# Reading a nanobody interface on an Mrr domain protein

The surface covered by this nanobody consisted of a helix face, neighboring strands and a connecting loop, with charged side chains scattered among hydrophobic ones. It belonged to a restriction endonuclease type IV Mrr domain-containing protein from Nitrospirota.

Target sequence: MDNEKLMHDLIVHRLRGRYSREYSEIKVNPEGGPDIVLASHGLTMAIVEVETERSITPEKAARWKEMAHSGSRLIIMVPKASKVKAMELLWKEGIADRVGVGSYEIVISMP

Starting nanobody: EVQLVESGGGVVQPGGSLRLSCVASRIDFSRSEMAWYRQTPGNQRDWLATIDTDGDTYYADSVKGRFTVSRDNAKNTVYLQMNSLRPEDTALYYCRDEIFQYWGQGTLVTVSS

The predicted pose of the binder on its target:
């Protein structure tokens, strides 16, 4: 079992629930394409990509650049520990001010 | 509709300090990650600092140790405390809602002798 994929899919699932309060049309793409597509009144408003510590790479940032030029607003969701790295990669690609950046953290409180 | 309004910019000597404020309206501020950027002519906006909804802070290497971001959710305000200012800190400073990608109009900081 690939823990990176499990974590990615969990975060996508949780985000779908949170976005359902604001968007009437939400598409989750299990294979290819943006992880989440957010739409209203038949128009795509934003696309959301969920990243993990391992997926935040220069190669992925080149893909963010392509997605940011697609006409839809791009949001990337990154682990808190990767926030600085993600911001630096966005800057290197010249898209830091065109991409929304949110963060997530998995917290396990031990008894 | 959504407005982010920066203030506190001005002229300061090298080594000086300034505190910038950004007041947000018509957003759910407590659920927003707020950030500061700056821009010089001919260049992209550079990310400086972010404060997330839990109050955790993140800094670009160029300002770490000199700049401090903070927030007051009761006032819908994010602050940037800038210490040990250098001439290269001269720029137009913007606040931004990182999640919904709203920008302020900017406040000018000039560091010169």
């Amino acid at each position: 079992m690939d823990n990176e994929k499990l974590m990615h899919d969990l975060i996508v699932h949780r985000l779908r629930g949170r976005y359902s309060r604001e968007y009437s049309e939400i598409k989750v793409n299990p294979e290819g394409g943006p992880d989440i597509v957010l739409a209203s009144h038949g128009l795509t408003m934003a696309i959301v990509e969920v990243e993990t510590e391992r997926s935040i790479t220069p190669e992925k940032a080149a893909r963010w650049k392509e997605m940011a030029h697609s006409g839809s607003r791009l949001i990337i969701m990154v682990p808190k520990a990767s926030k600085v790295k993600a911001m630096e990669l966005l800057w290197k690609e010249g898209i830091a001010d065109r991409v929304g950046v949110g963060s997530y953290e998995i917290v396990i409180s031990m008894p | 509709e959504v407005q982010l309004v920066e203030s506190g910019g001005g002229v300061v000597q090298p080594g000086g300090s300034l505190r910038l404020s950004c007041v947000a309206s018509r957003i759910d501020f407590s659920r927003s990650e707020m950030a500061w950027y700056r821009q010089t002519p001919g260049n992209q906006r550079d990310w400086l600092a972010t404060i997330d909804t839990d109050g955790d802070t993140y800094y670009a290497d160029s300002v770490k140790g000199r700049f401090t971001v903070s927030r007051d959710n009761a006032k819908n305000t994010v602050y940037l405390q800038m210490n040990s200012l250098r001439p290269e800190d001269t720029a137009l400073y913007y606040c931004r809602d990182e999640i919904f990608q709203y920008w302020g109009q900017g406040t000018l900081v000039t560091v010169s002798s």

All structures were computer models, and all binding effects were predicted from them rather than measured. Numbering is sequential along each chain, with no antibody scheme. Every swap was made in the binder, starting from the best design so far, called the reference.

## CDR1 and CDR3 near the target's arginines

The first variant combined Arg31Asn and Phe100Gly. In CDR1, Arg31 had sat near target Arg21, while in CDR3 the Phe100 backbone had hydrogen-bonded to target Arg73. Our calculations indicated that the pair favored complex formation, and it became the reference.

Asn31 made no steady contact, and Gly100 only grazed target Arg73. Binder Gln101 traded a hydrogen bond to the target's Leu74 backbone for bonds to its Arg73 and its Arg98 backbone. Relief of charge repulsion or a more flexible CDR3 may have helped, but neither swap was tested alone.

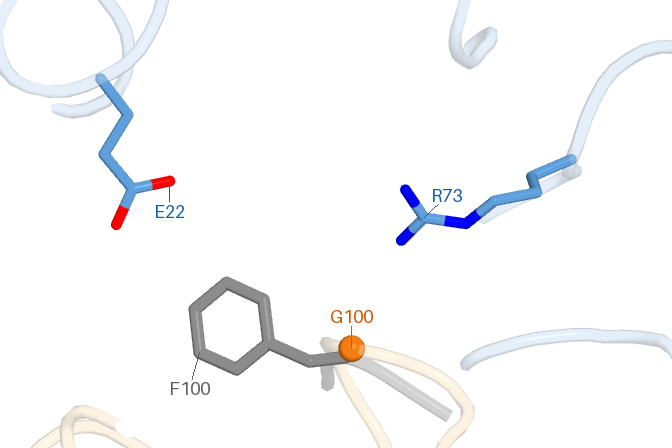
Phe100Gly near target Glu22 and Arg73, with the old side chain in gray, the new residue in orange and target residues in blue. Dashes in these pictures mark polar contacts in a single prediction; the discussion ignores those that don't recur across predictions.

## CDR2 beside the helix

Asp56Tyr replaced an aspartate that formed a salt bridge with target Lys80 but also lay near target Glu105. With this swap, predicted binding went up, and it was carried forward. Tyr56 rested against the lysine, so packing and reduced repulsion from the glutamate probably outweighed the lost salt bridge.

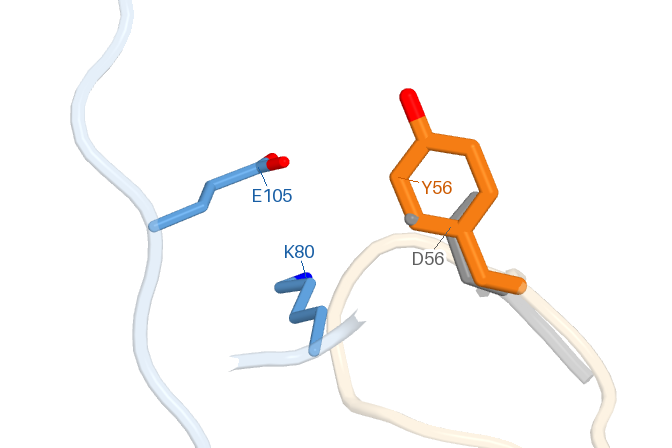
Asp56Tyr beside target Lys80 and Glu105.

## Along the target strand

Glu98Gln changed a CDR3 residue whose backbone hydrogen-bonded to that of target Val101. The complex was predicted to form more readily, so Gln98 joined the reference.

The backbone bond persisted. Nearby, binder Tyr37 took over from binder Arg96 in bonding to the target's Ala96 backbone and packing against its Asp97. These contacts did not clearly explain the gain, though a neutral amide may have been easier to bury than a charge.

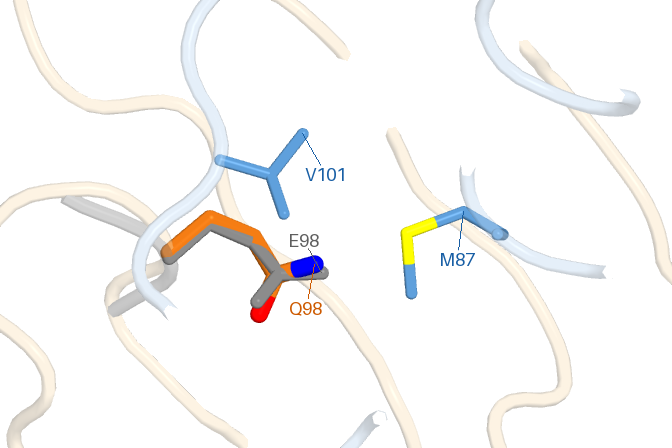
Glu98Gln beside target Met87 and Val101.

Glu33Val replaced a CDR1 glutamate that formed a salt bridge with target Lys83, lay against target Gly102, and hydrogen-bonded to both the backbone and side chain of target Ser103. In the reference, this swap seemed highly unfavorable to predicted binding. No reliable pose emerged, plausibly because valine could supply none of those polar interactions.

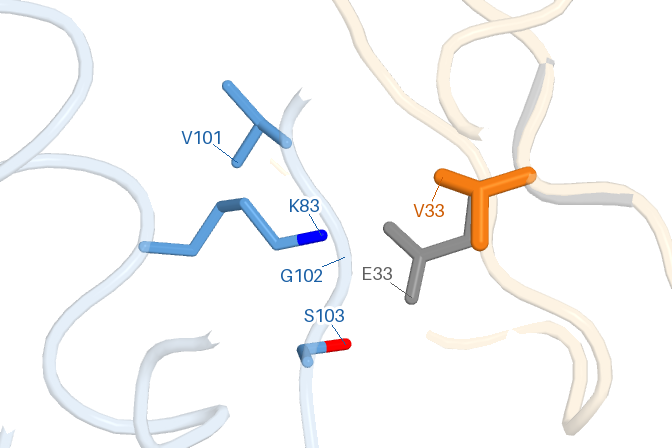
Glu33Val laid onto the reference pose, with target Lys83, Val101, Gly102 and Ser103.

## The lysine patch and the neighboring strands

Asp52Tyr and Asp54Gly together replaced two CDR2 salt-bridge partners of target Lys80, of which Asp54 also lay near target Glu105. The pair yielded a much looser predicted binder. It could not be placed with confidence, perhaps because the lysine had lost both acidic partners, although the swaps' separate effects were unknown.

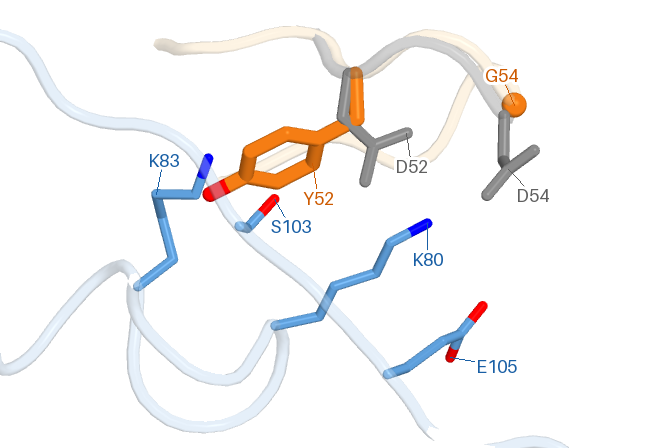
Asp52Tyr and Asp54Gly laid onto the reference pose, with target Lys80, Lys83, Ser103 and Glu105.

Tyr59Phe came with Ile99Met. Tyr59 had only brushed target Val84, while Ile99 had packed against target Gly102 and bonded through its backbone to target Arg73. The calculations indicated that the pair was roughly neutral toward complex formation, and the reference stayed unchanged.

Phe59 remained peripheral, Met99 reached target Ile75, Met77, Val101 and Gly102, and binder Trp47 gained contact with target Val84. The added packing may merely have offset the lost backbone bond.

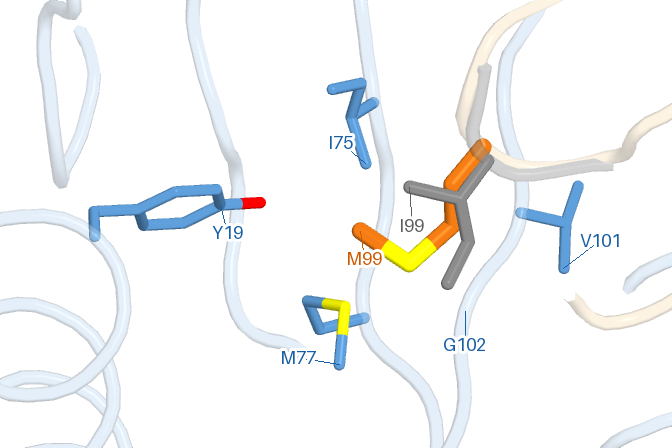
Ile99Met among target Tyr19, Ile75, Met77, Val101 and Gly102.

Glu33Asp shortened the side chain that spanned target Lys83, Gly102 and Ser103. Predicted binding went down sharply. Asp33 kept the salt bridge but lost the strand contacts, and binder Gln101 exchanged its bonds to target Arg73 and Arg98 for one to the target's Gly100 backbone. Charge alone was apparently insufficient without glutamate's reach.

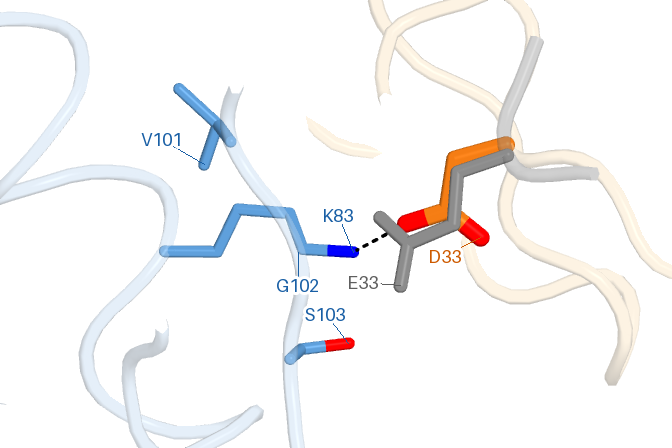
Glu33Asp beside target Lys83, Val101, Gly102 and Ser103.

Asp54Trp changed an aspartate paired with target Lys80 and close to target Glu105. The complex was predicted to form far less readily. Trp54 hardly met the lysine, and binder Ile99 lost its backbone bond to target Arg73. Unlike at binder position 56, the salt bridge here seemed worth the nearby repulsion.

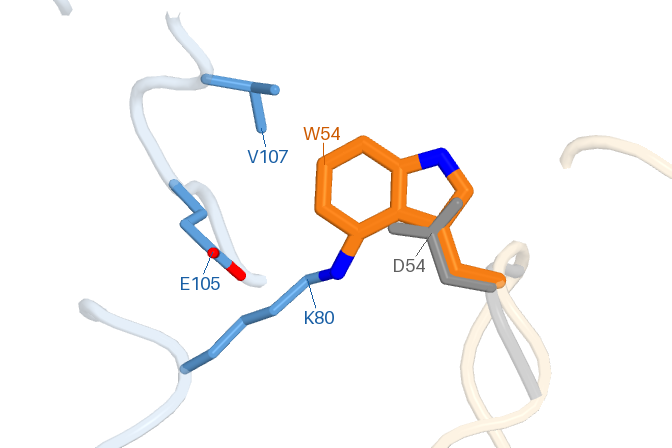
Asp54Trp near target Lys80, Glu105 and Val107.

## The CDR3 glutamines

Gln101Val replaced a residue that hydrogen-bonded to the target's Arg73 and Arg98 backbone while resting on its Val99 and Gly100. The swap appeared strongly unfavorable to computed binding. Modelling gave no dependable pose, possibly because valine lacked glutamine's length and hydrogen-bonding amide.

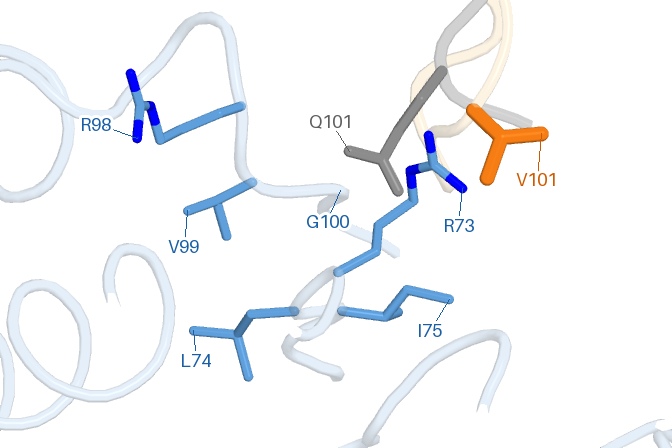
Gln101Val with target Arg73, Leu74, Ile75, Arg98, Val99 and Gly100.

Gln98Phe altered the residue paired backbone to backbone with target Val101. It yielded a far looser binder in the predictions, with no convincing placement. Phenylalanine could in principle have made the same backbone bond, so the likely trouble was fitting its ring.

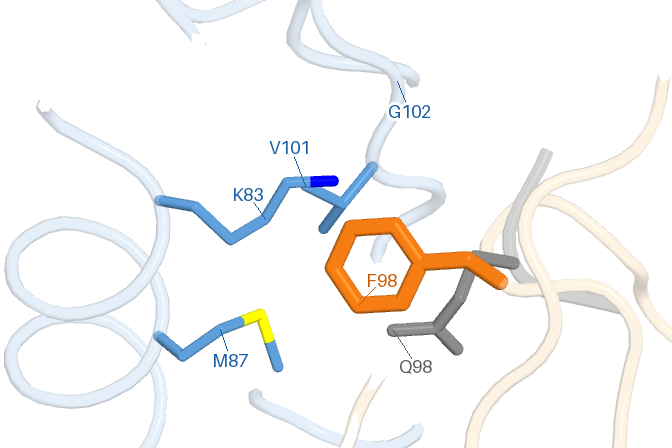
Gln98Phe laid onto the reference pose, with target Lys83, Met87, Val101 and Gly102.

## Packing against helix and strand

Another variant combined Tyr58Lys with Gln98Phe. Tyr58 had lain against target Lys83 and Val84, and Gln98 had paired with the target's Val101 backbone. Our calculations indicated that the combination strongly disfavored complex formation, and its pose was uncertain. The new lysine might have been repelled by the target's lysines, but Gln98Phe alone had already caused a large loss.

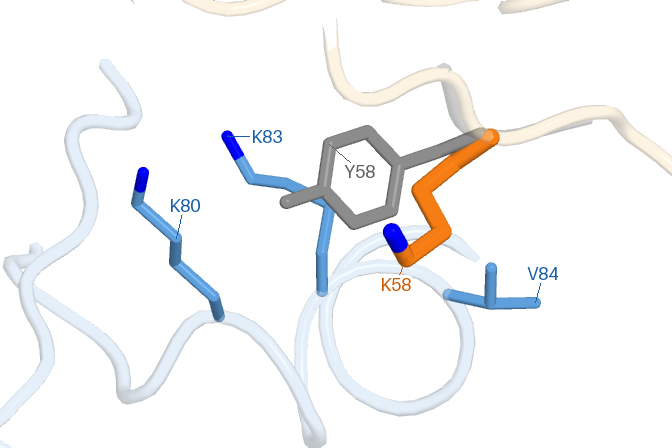
Tyr58Lys laid onto the reference pose, with target Lys80, Lys83 and Val84.

Thr50Phe enlarged a CDR2 residue that only skimmed target Lys83. Expected binding fell steeply. Phe50 packed against target Lys83 and Met87, but binder Ile99 lost its backbone bond to target Arg73. The ring may have acted as a wedge, making local contacts while disturbing CDR3.

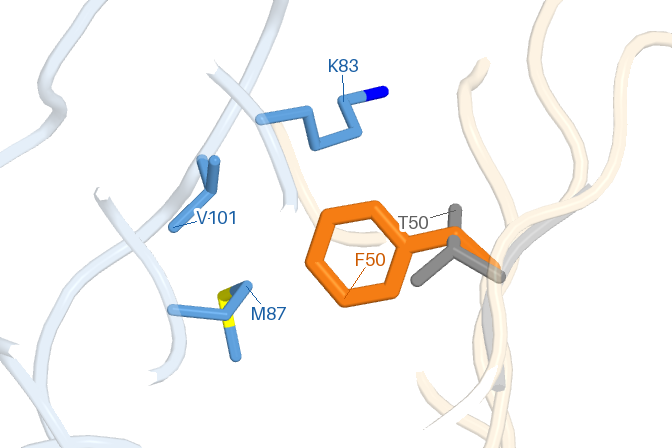
Thr50Phe beside target Lys83, Met87 and Val101.

Ile99Trp replaced the isoleucine that sat on target Gly102 and made a backbone bond to target Arg73. The modelled complex formed much less readily, and no trustworthy pose was found. Since methionine had been tolerated alongside Tyr59Phe, the rigid indole was probably too bulky.

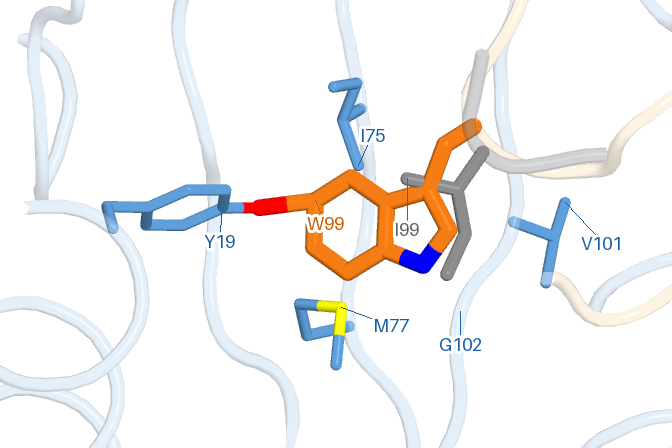
Ile99Trp among target Tyr19, Ile75, Met77, Val101 and Gly102.

Tyr58Met exchanged the ring covering target Lys83 and Val84 for a flexible chain. This looked very unfavorable to predicted binding. The binder had no well-defined placement, suggesting that a hydrophobic chain could not stand in for tyrosine's flat face.

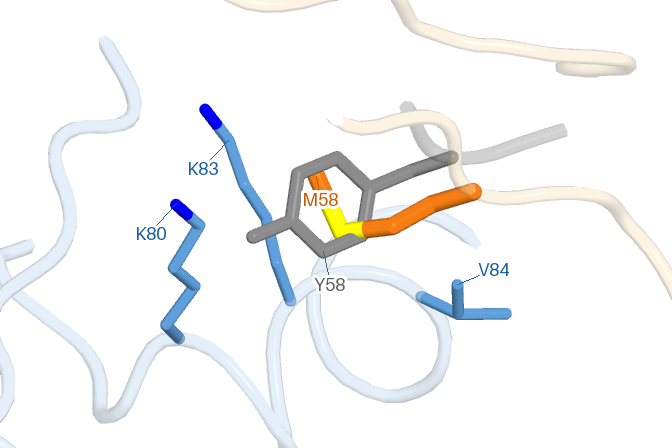
Tyr58Met beside target Lys80, Lys83 and Val84.

## Polar contacts to the strands

Glu33Asn put a shorter, neutral amide in place of the acid that engaged target Lys83, Gly102 and Ser103. It yielded a much weaker predicted binder, without a reliable pose. Taken with the valine and aspartate variants, this suggested that both length and charge mattered.

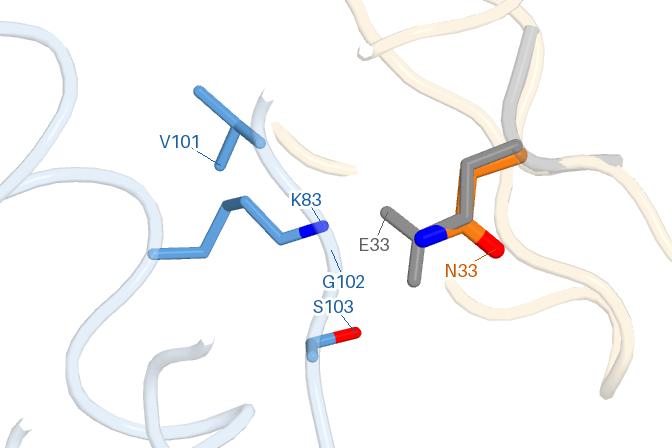
Glu33Asn laid onto the reference pose, with target Lys83, Val101, Gly102 and Ser103.

Gln101Thr placed a small polar residue where glutamine had contacted target Arg73, Arg98, Val99 and Gly100. The calculations indicated that it heavily disfavored complex formation. Thr101 packed against target Arg73 without the former hydrogen bonds, and binder Arg96 lost its bond to the target's Asp97 backbone. Like valine, threonine was probably too short.

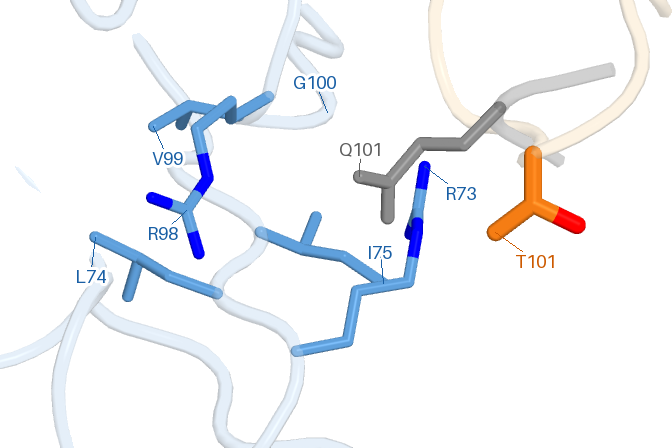
Gln101Thr with target Arg73, Leu74, Ile75, Arg98, Val99 and Gly100.

## The whole interface

The best design carried Arg31Asn, Asp56Tyr, Glu98Gln and Phe100Gly, and its predicted binding was far better than that of the starting nanobody.

Final nanobody: EVQLVESGGGVVQPGGSLRLSCVASRIDFSNSEMAWYRQTPGNQRDWLATIDTDGYTYYADSVKGRFTVSRDNAKNTVYLQMNSLRPEDTALYYCRDQIGQYWGQGTLVTVSS

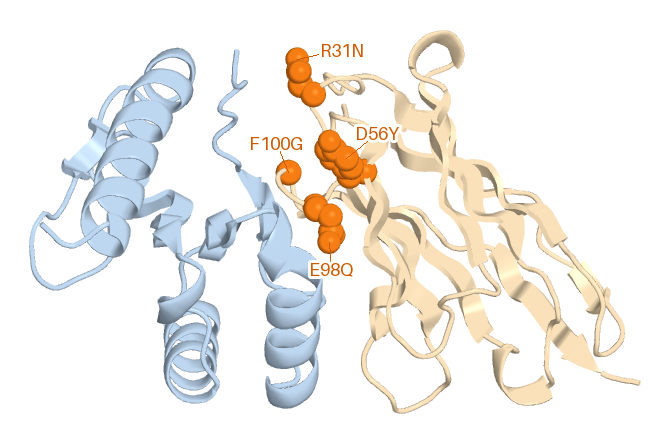
The final complex, with the target in pale blue, the binder in pale orange and side chains that differ from the start as orange spheres.

Against the target's helix, the predictions favored acidic partners for its lysines: binder Glu33, long enough to link target Lys83 and Ser103, and binder Asp54 at target Lys80. Binder Asp52 shared that lysine but was never changed alone. Tyrosine suited binder positions 56 and 58.

Along the strands, they favored glutamine at binder position 98, a medium-sized hydrophobic residue at 99 and glutamine's long amide at 101. The binder's Tyr37, Gln44 through Trp47, Arg96 and Trp103 covered target Met87, Trp91 and the adjoining loop, although no swap tested them.

The predictions argued against shortening binder Glu33 or Gln101, removing the Tyr58 ring, or putting large aromatics at binder positions 50, 54, 98 or 99. They favored keeping the polar network intact while shedding charges that lacked a partner or, like binder Asp56, duplicated a salt bridge close to a like charge.